Designing a minibinder for a YqcC-like protein

The target is a YqcC-like domain-containing protein from Enterobacterales. Its site combines helices and loops, with exposed hydrophobic side chains bordered by acidic ones.

Target sequence: MTLHQQVRQRLFDIEQAMRDAEIWQPQPPARAAFDSVEPFCIDTMEAQQWLQWILLPRMHALLDRDAPLPQRFALTPYFEEALPEAQALLQQLRQLDSLLGGEAHD

Starting binder, 79 residues: MVDFEKQYRRLYRLFKRFLEEARREGDEKSVEAWEKLLESMEKIKSIPSEEERRRILYPLFRMALRLSGYFWEFFDRIN

This is the structural model for those sequences.
């Protein structure tokens, strides 16, 4: 499998893990939440909302365009503190970090 | 609006993890920088206004991400 195919598969596995943990939402946050200028939209979104409504769509869009993927990309440190109970999700995030050259400590 | 106390505790633990990583790697320059960021985090506790606490916390988070080397270019372009 190519790197892009592996990353695509990981994004689907992340979605499934969020559904299994019952943190996947059918409705997006209010439009104003998307106007945040802070990393992870930390002022307007919970961690799982940013993952579902910003990260996943943007990563799929990069893959759809065959665009370069971000480097030194690590989600796991933040999500381990924000969603410590979601261990299946955290495992998928660690695998995504590994594919993108980031390394989560823990 | 996200609960400030929850975000404060998450970020405090995150910065501590990065400090501990810098200590394990022997990166003295990073250790000093993380120690200063954590001092600033501690000073937030004494500020009575939540609005003012948020105004200080979020720039500290941006500084922490830049210091860590994680995500800076990604967040500049996405959020």
């Amino acid at each position: 499998m190519t790197l892009h195919q592996q990353v695509r598969q990981r994004l689907f596995d992340i979605e499934q893990a969020m559904r299994d943990a019952e943190i996947w939402q059918p409705q997006p946050p209010a439009r104003a939440a998307f106007d945040s200028v802070e990393p992870f939209c930390i002022d307007t979104m919970e961690a799982q909302q940013w993952l579902q409504w910003i990260l996943l769509p943007r990563m799929h869009a990069l893959l759809d365009r065959d665009a370069p993927l971000p480097q030194r990309f690590a989600l796991t440190p933040y999500f381990e503190e924000a969603l410590p109970e979601a261990q299946a999700l955290l495992q998928q995030l660690r695998q995504l970090d590994s594919l993108l050259g980031g390394e989560a400590h823990d | 609006m996200v609960d400030f106390e929850k975000q404060y505790r998450r970020l405090y633990r995150l910065f501590k993890r990065f400090l501990e990583e810098a200590r394990r790697e022997g990166d003295e320059k990073s250790v000093e920088a993380w120690e200063k960021l954590l001092e600033s985090m501690e000073k937030i506790k004494s500020i009575p206004s939540e609005e003012e606490r948020r105004r200080i916390l979020y720039p500290l988070f941006r500084m922490a991400l830049r210091l860590s080397g994680y995500f800076w270019e990604f967040f500049d372009r996405i959020n």

All structures here are computer models, and all binding outcomes are predicted from them rather than measured. Each design alters the parent sequence, the best binder so far, and only improvements are carried forward. Residues belong to the binder unless marked as the target's.

Q: Y58 rests against target E38, I42 and D43, and I78 against target R58. How would you characterise the impact of Y58K/I78D on the bound state?

A: It is predicted to be destabilised. K58 forms a salt bridge with target D43 but leaves target I42, and D78 has no lasting partner. The new charge pair probably cannot repay the lost hydrophobic packing.

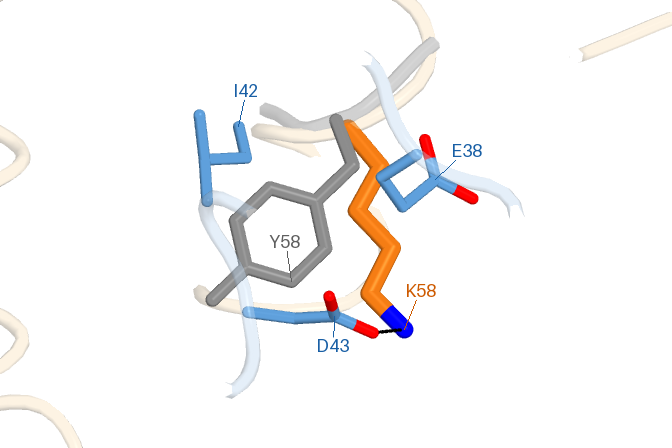
Y58K beside target E38, I42 and D43, with the old side chain gray, the new one orange and target residues blue. Here and below, any dashes link polar atoms that lie close in one sampled model; the text counts only contacts that most of the models share.

Q: F71 grazes target R72 and F73, and N79 grazes the target loop around E38. How's binding affected by F71G/N79Q?

A: It isn't, really, in the prediction. G71 makes a backbone hydrogen bond with target R72, and Q79 finds no steady contact. Neither old side chain seems to contribute much here.

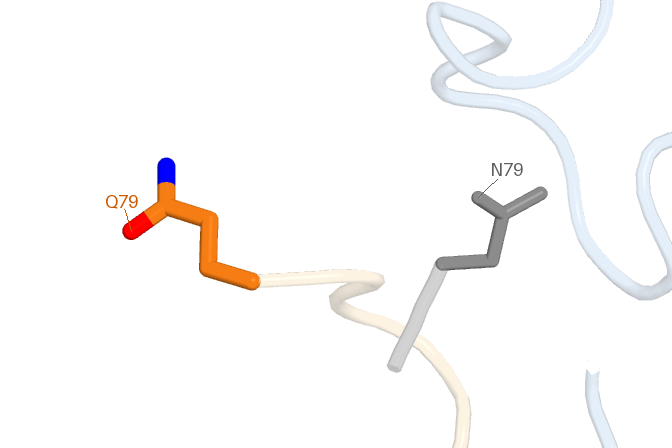
N79Q, with the old binder overlaid on the new pose and no target residue near enough to draw.

Q: Q7, in helix 1, touches target I42 and hydrogen bonds to its backbone. If Q7I were made, would binding suffer?

A: No, predicted binding would actually improve, and this becomes the parent sequence. I7 keeps the packing without the hydrogen bond, while R10 and L14 gain contact with target Y78. A branched hydrocarbon likely suits nonpolar target I42 better than an amide does.

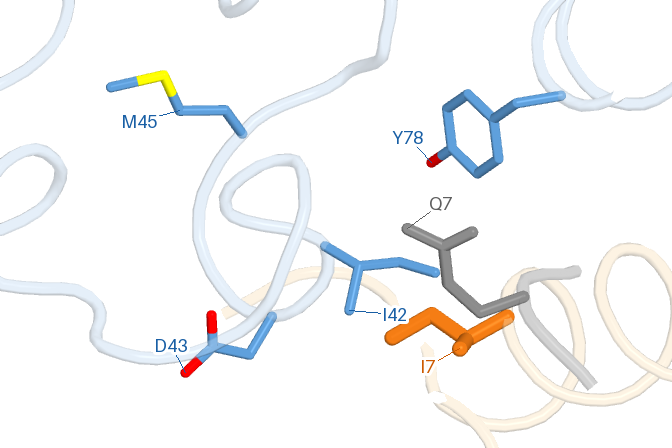
Q7I among target I42, D43, M45 and Y78.

Q: Loop residue F71 now lies against target F40, A74 and L75. What does F71G alone do to the bound state?

A: The modelled bound state is essentially unaltered. G71 again bonds to the backbone of target R72, and F75 gains target F73, which may offset the missing ring.

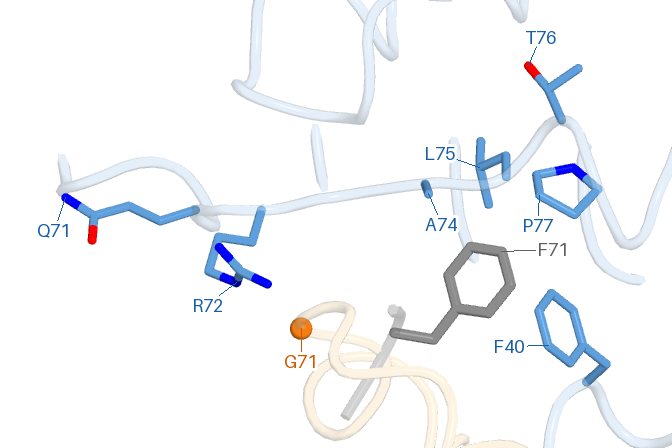
F71G with nearby target residues, including F40, R72, A74 and L75.

Q: L14, in helix 1, contacts target P77, Y78 and E81. How's binding affected by L14R?

A: Hardly at all, as computed. R14 forms salt bridges with target E80 and E81, but both it and R10 lose target Y78. Charge pairing and lost packing seem to cancel.

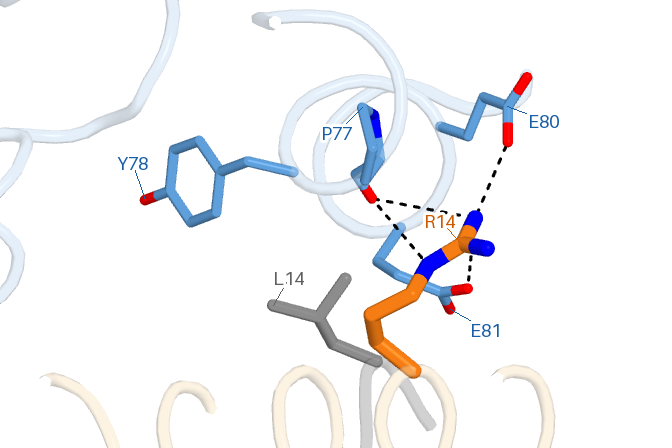
L14R beside target P77, Y78, E80 and E81.

Q: In helix 1, R17 touches target P77 and pairs with target E80 and E81, while E21 has no steady partner. Would binding suffer with R17H/E21N?

A: Yes, predicted binding would suffer. H17 keeps only target P77, and N21 stays unengaged. Shorter and mostly uncharged, histidine is probably a poor substitute beside these glutamates.

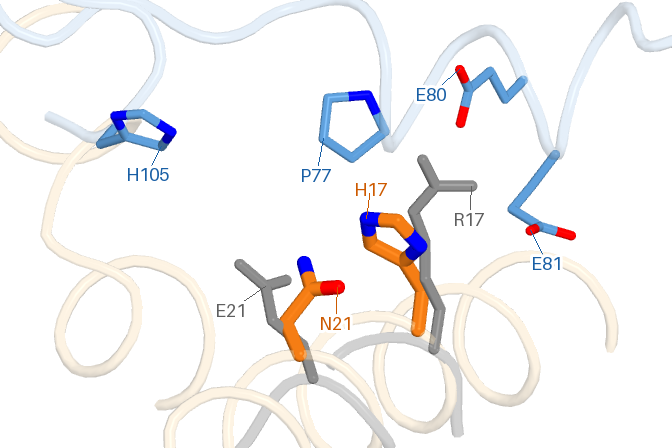
R17H/E21N with target P77, E80, E81 and H105.

Q: Neither E25 in helix 1 nor the terminal N79 holds a steady target contact. How would you characterise the impact of E25R/N79Q?

A: The bound state is predicted to be stabilised, and both substitutions enter the parent sequence. Q79 hydrogen bonds to target W50 and the backbone of target E38 and F40, perhaps through its longer reach. Yet it made no such bonds alongside F71G, so context matters. R25 has no steady contact but may complement the target's negative charge, so neither substitution earns sole credit.

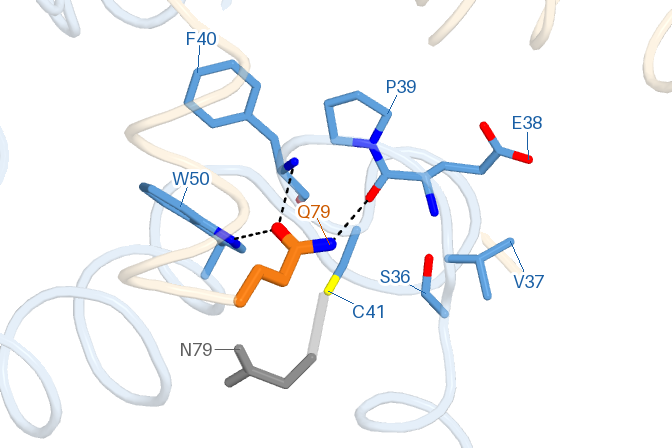
N79Q near target E38, F40, C41 and W50, with the old binder overlaid on the new pose.

Q: L11 in helix 1 meets target I42, and F75 in helix 4 covers target P39 and F40. How's binding affected by L11F/F75K?

A: Very negatively, in the prediction. F11 still meets target I42, but K75 loses its contacts and the binder shifts. Putting a charge at a hydrophobic patch is a likely cause, though the bulkier F11 may contribute.

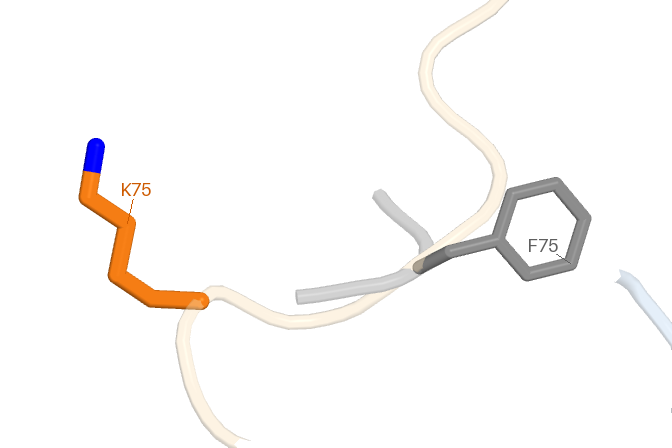
F75K, with the old binder overlaid on the new pose and no target residue within drawing range.

Q: F61, in helix 3, sits against target P39, F40, I42 and Y78, while Q79 bonds to target E38, F40 and W50. If F61M/Q79F were made, would binding suffer?

A: Yes, predicted binding would suffer greatly. M61 keeps the loop contacts but loses target Y78, and F79, lacking an amide, loses the hydrogen bonds. Either loss could matter.

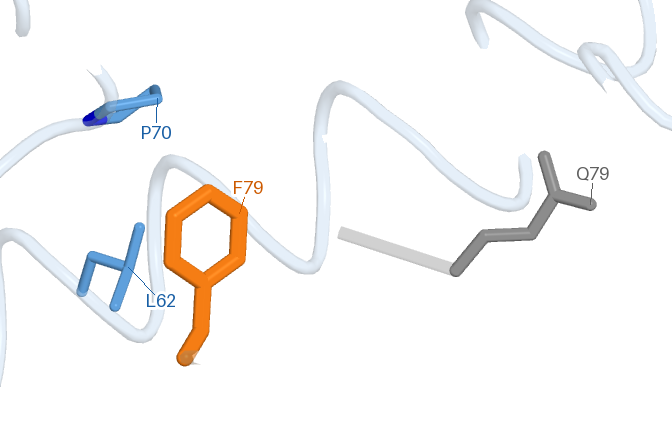
Q79F near target L62 and P70, with the old binder overlaid on the new pose.

Q: I7 contacts target I42, while R62 in helix 3 pairs with target E38 and touches target P39. What is the impact of I7R/R62M on the bound state?

A: It is strongly destabilised in the model. R7 touches target I42 and D43, M62 loses the salt bridge, and V2 lets go of target D43 and T44. The long, charged R7 may displace the binder's N-terminus, though its effect is not isolated.

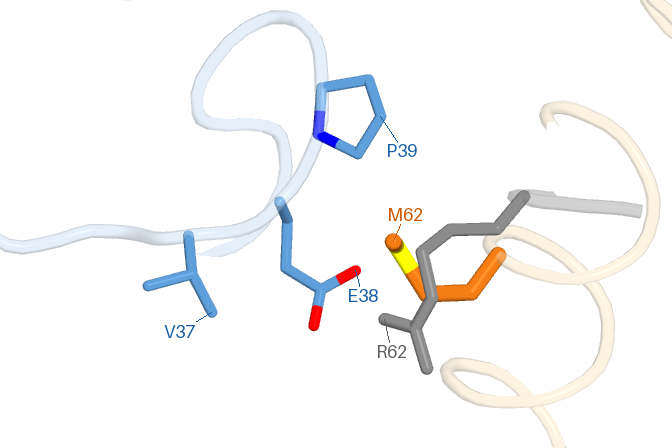
R62M beside target V37, E38 and P39.

Q: In helix 1, R9 has no steady partner, while R10 pairs with target E46, hydrogen bonds to target Y78 and touches target E81 and A82. How's binding affected by R9D/R10I?

A: Positively, by prediction, and the pair is carried forward. I10 gives up the polar bonds but nestles against target Y78, E81 and A82, while D9 stays unengaged. Compact hydrophobic packing may suit this spot, though D9 could help indirectly.

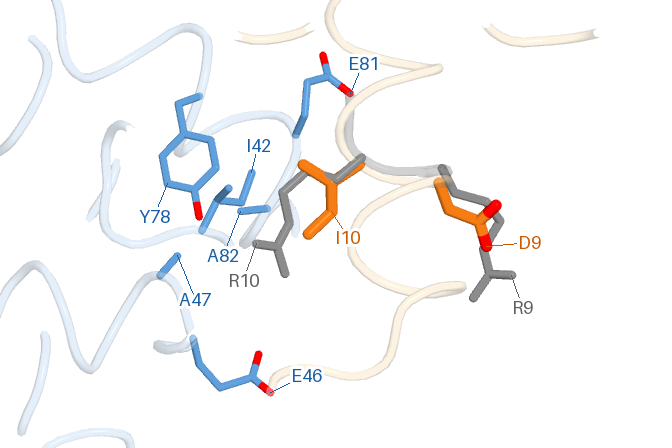
R9D/R10I with nearby target residues, including E46, Y78, E81 and A82.

Q: R13, in helix 1, holds target E81 by a salt bridge and a hydrogen bond to its backbone. Would binding suffer with R13K?

A: No, it is expected to hold steady. K13 merely leans on target E81, suggesting that those polar bonds add little.

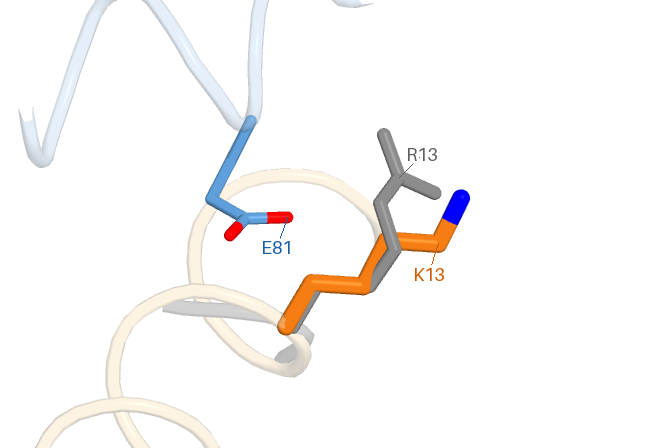
R13K beside target E81.

Q: R77, in helix 4, hydrogen bonds with target R58 and the backbone of target P68. How would you characterise the impact of R77Y?

A: The computed bound state is about the same. Y77 keeps those bonds and adds packing against target L62, P68 and P70. However, F74 loses target L55 and I78 loses target W50, possibly cancelling the gain.

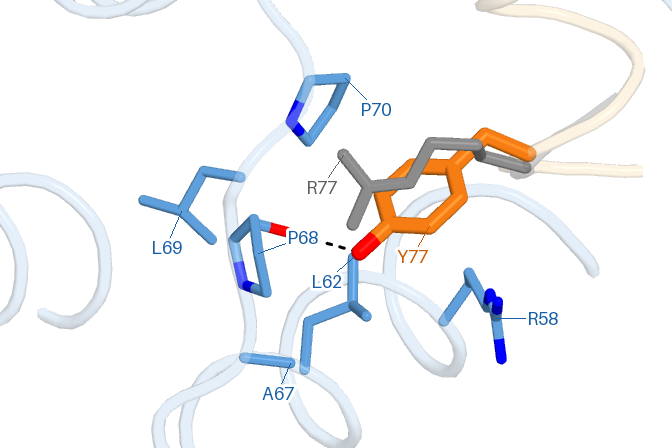
R77Y with nearby target residues, including R58, L62, P68 and P70.

Q: F75 covers target P39 and F40. How's binding affected by F75G?

A: Negatively, in the model. G75 only brushes target R58, the binder shifts, and Y70, F74 and R77 lose contacts too. This single substitution suggests that the ring helps seat the whole C-terminal region.

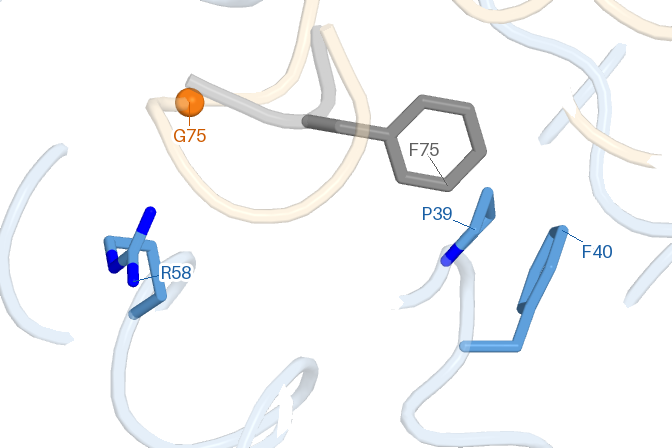
F75G with target P39, F40 and R58.

Q: R62 pairs with target E38 and rests on target P39. If R62I were made, would binding suffer?

A: No, predicted binding would hold steady. I62 retains target P39, and I78 gains target M59 and P70. The salt bridge appears dispensable, which casts suspicion on I7R in the earlier I7R/R62M design.

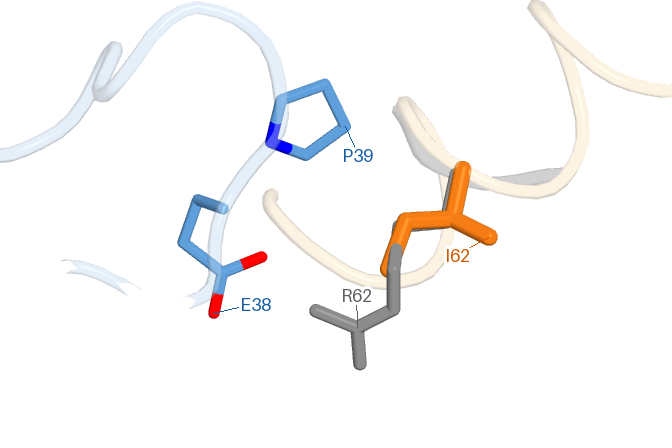
R62I beside target E38 and P39.

Q: F74, in helix 4, sits among target W50, L55, P70, F73 and L75, while Q79 bonds to target E38, F40 and W50. What does F74L/Q79W do to the bound state?

A: It is predicted to be destabilised. L74 keeps only target W50 and F73, and W79 trades its hydrogen bonds for contact with target R58 and L62. An underfilled pocket and the lost bonds may both contribute.

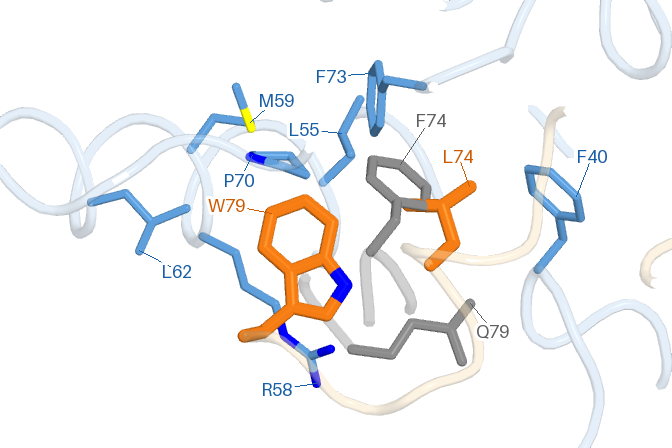
F74L/Q79W near target L55, R58, L62 and F73, with the old binder overlaid on the new pose.

Q: K6, in helix 1, forms a salt bridge with target E46. How's binding affected by K6L?

A: It isn't, really, as modelled. L6 has no lasting contact. The charge pair is probably worth little, as is common where water competes for both partners.

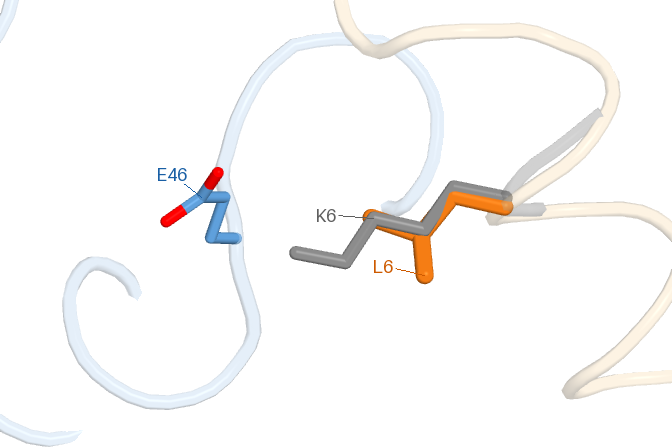
K6L beside target E46.

Q: F75 lies on target P39 and F40, and R77 bonds with target R58 and P68. Would binding suffer with F75E/R77W?

A: Yes, it is expected to suffer. W77 lies against target R58, M59 and L62, but E75 finds no partner. As with lysine and glycine at position 75, the missing ring is a likely cause.

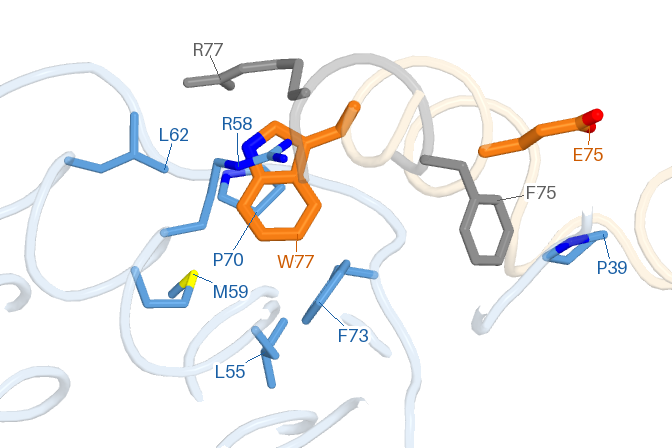
F75E/R77W with nearby target residues, including P39, R58, M59 and L62.

Q: F74 occupies the pocket lined by target W50, L55, P70, F73 and L75. How would you characterise the impact of F74H?

A: The modelled bound state is destabilised. H74 only skims target P70 and Q71. Histidine is aromatic but smaller and more polar, so this result, like the design containing F74L, suggests a need for hydrophobic bulk.

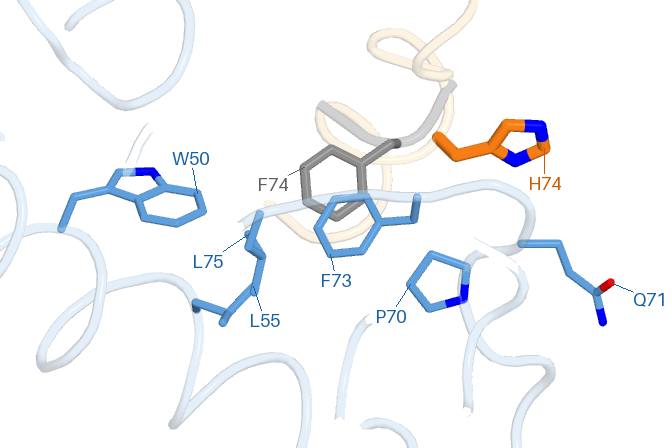
F74H among target W50, L55, P70, Q71, F73 and L75.

The best design overall carries Q7I/R9D/R10I/E25R/N79Q. It is predicted to bind far better than the starting binder, with a confidently modelled interface.

Final sequence: MVDFEKIYDILYRLFKRFLEEARRRGDEKSVEAWEKLLESMEKIKSIPSEEERRRILYPLFRMALRLSGYFWEFFDRIQ

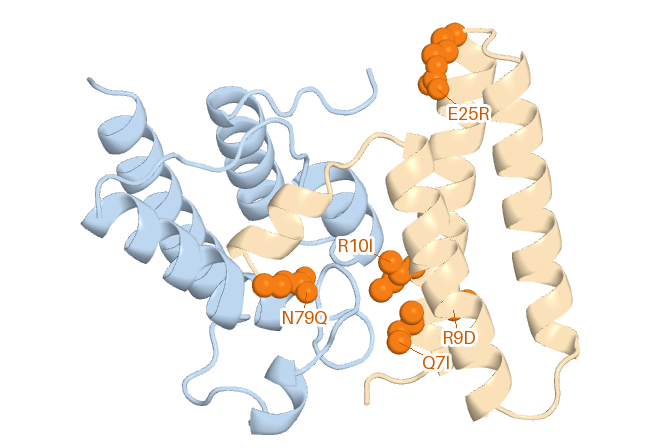
The final complex, with the target pale blue, the binder pale orange and side chains that differ from the start as orange spheres.

The predictions favor large hydrophobic rings in helix 4: F74 in the pocket around target W50 and F73, and F75 on target P39 and F40. In helix 1, they favor isoleucine at position 7 against target I42. Paired substitutions give less certain support to I10 against target Y78, R17 beside target E80 and E81, aromatic Y58 and F61 near target I42, nonpolar I78, and a Q79 amide bonding to target W50 and the nearby loop backbone.

The salt bridges from positions 6, 13 and 62 can each be given up at little predicted cost, and new ones from position 14 bring no net gain. The changes to avoid, by these predictions, are charge or glycine at 75, a smaller or more polar side chain at 74 and, more tentatively, arginine at 7 or a bulky aromatic at 79.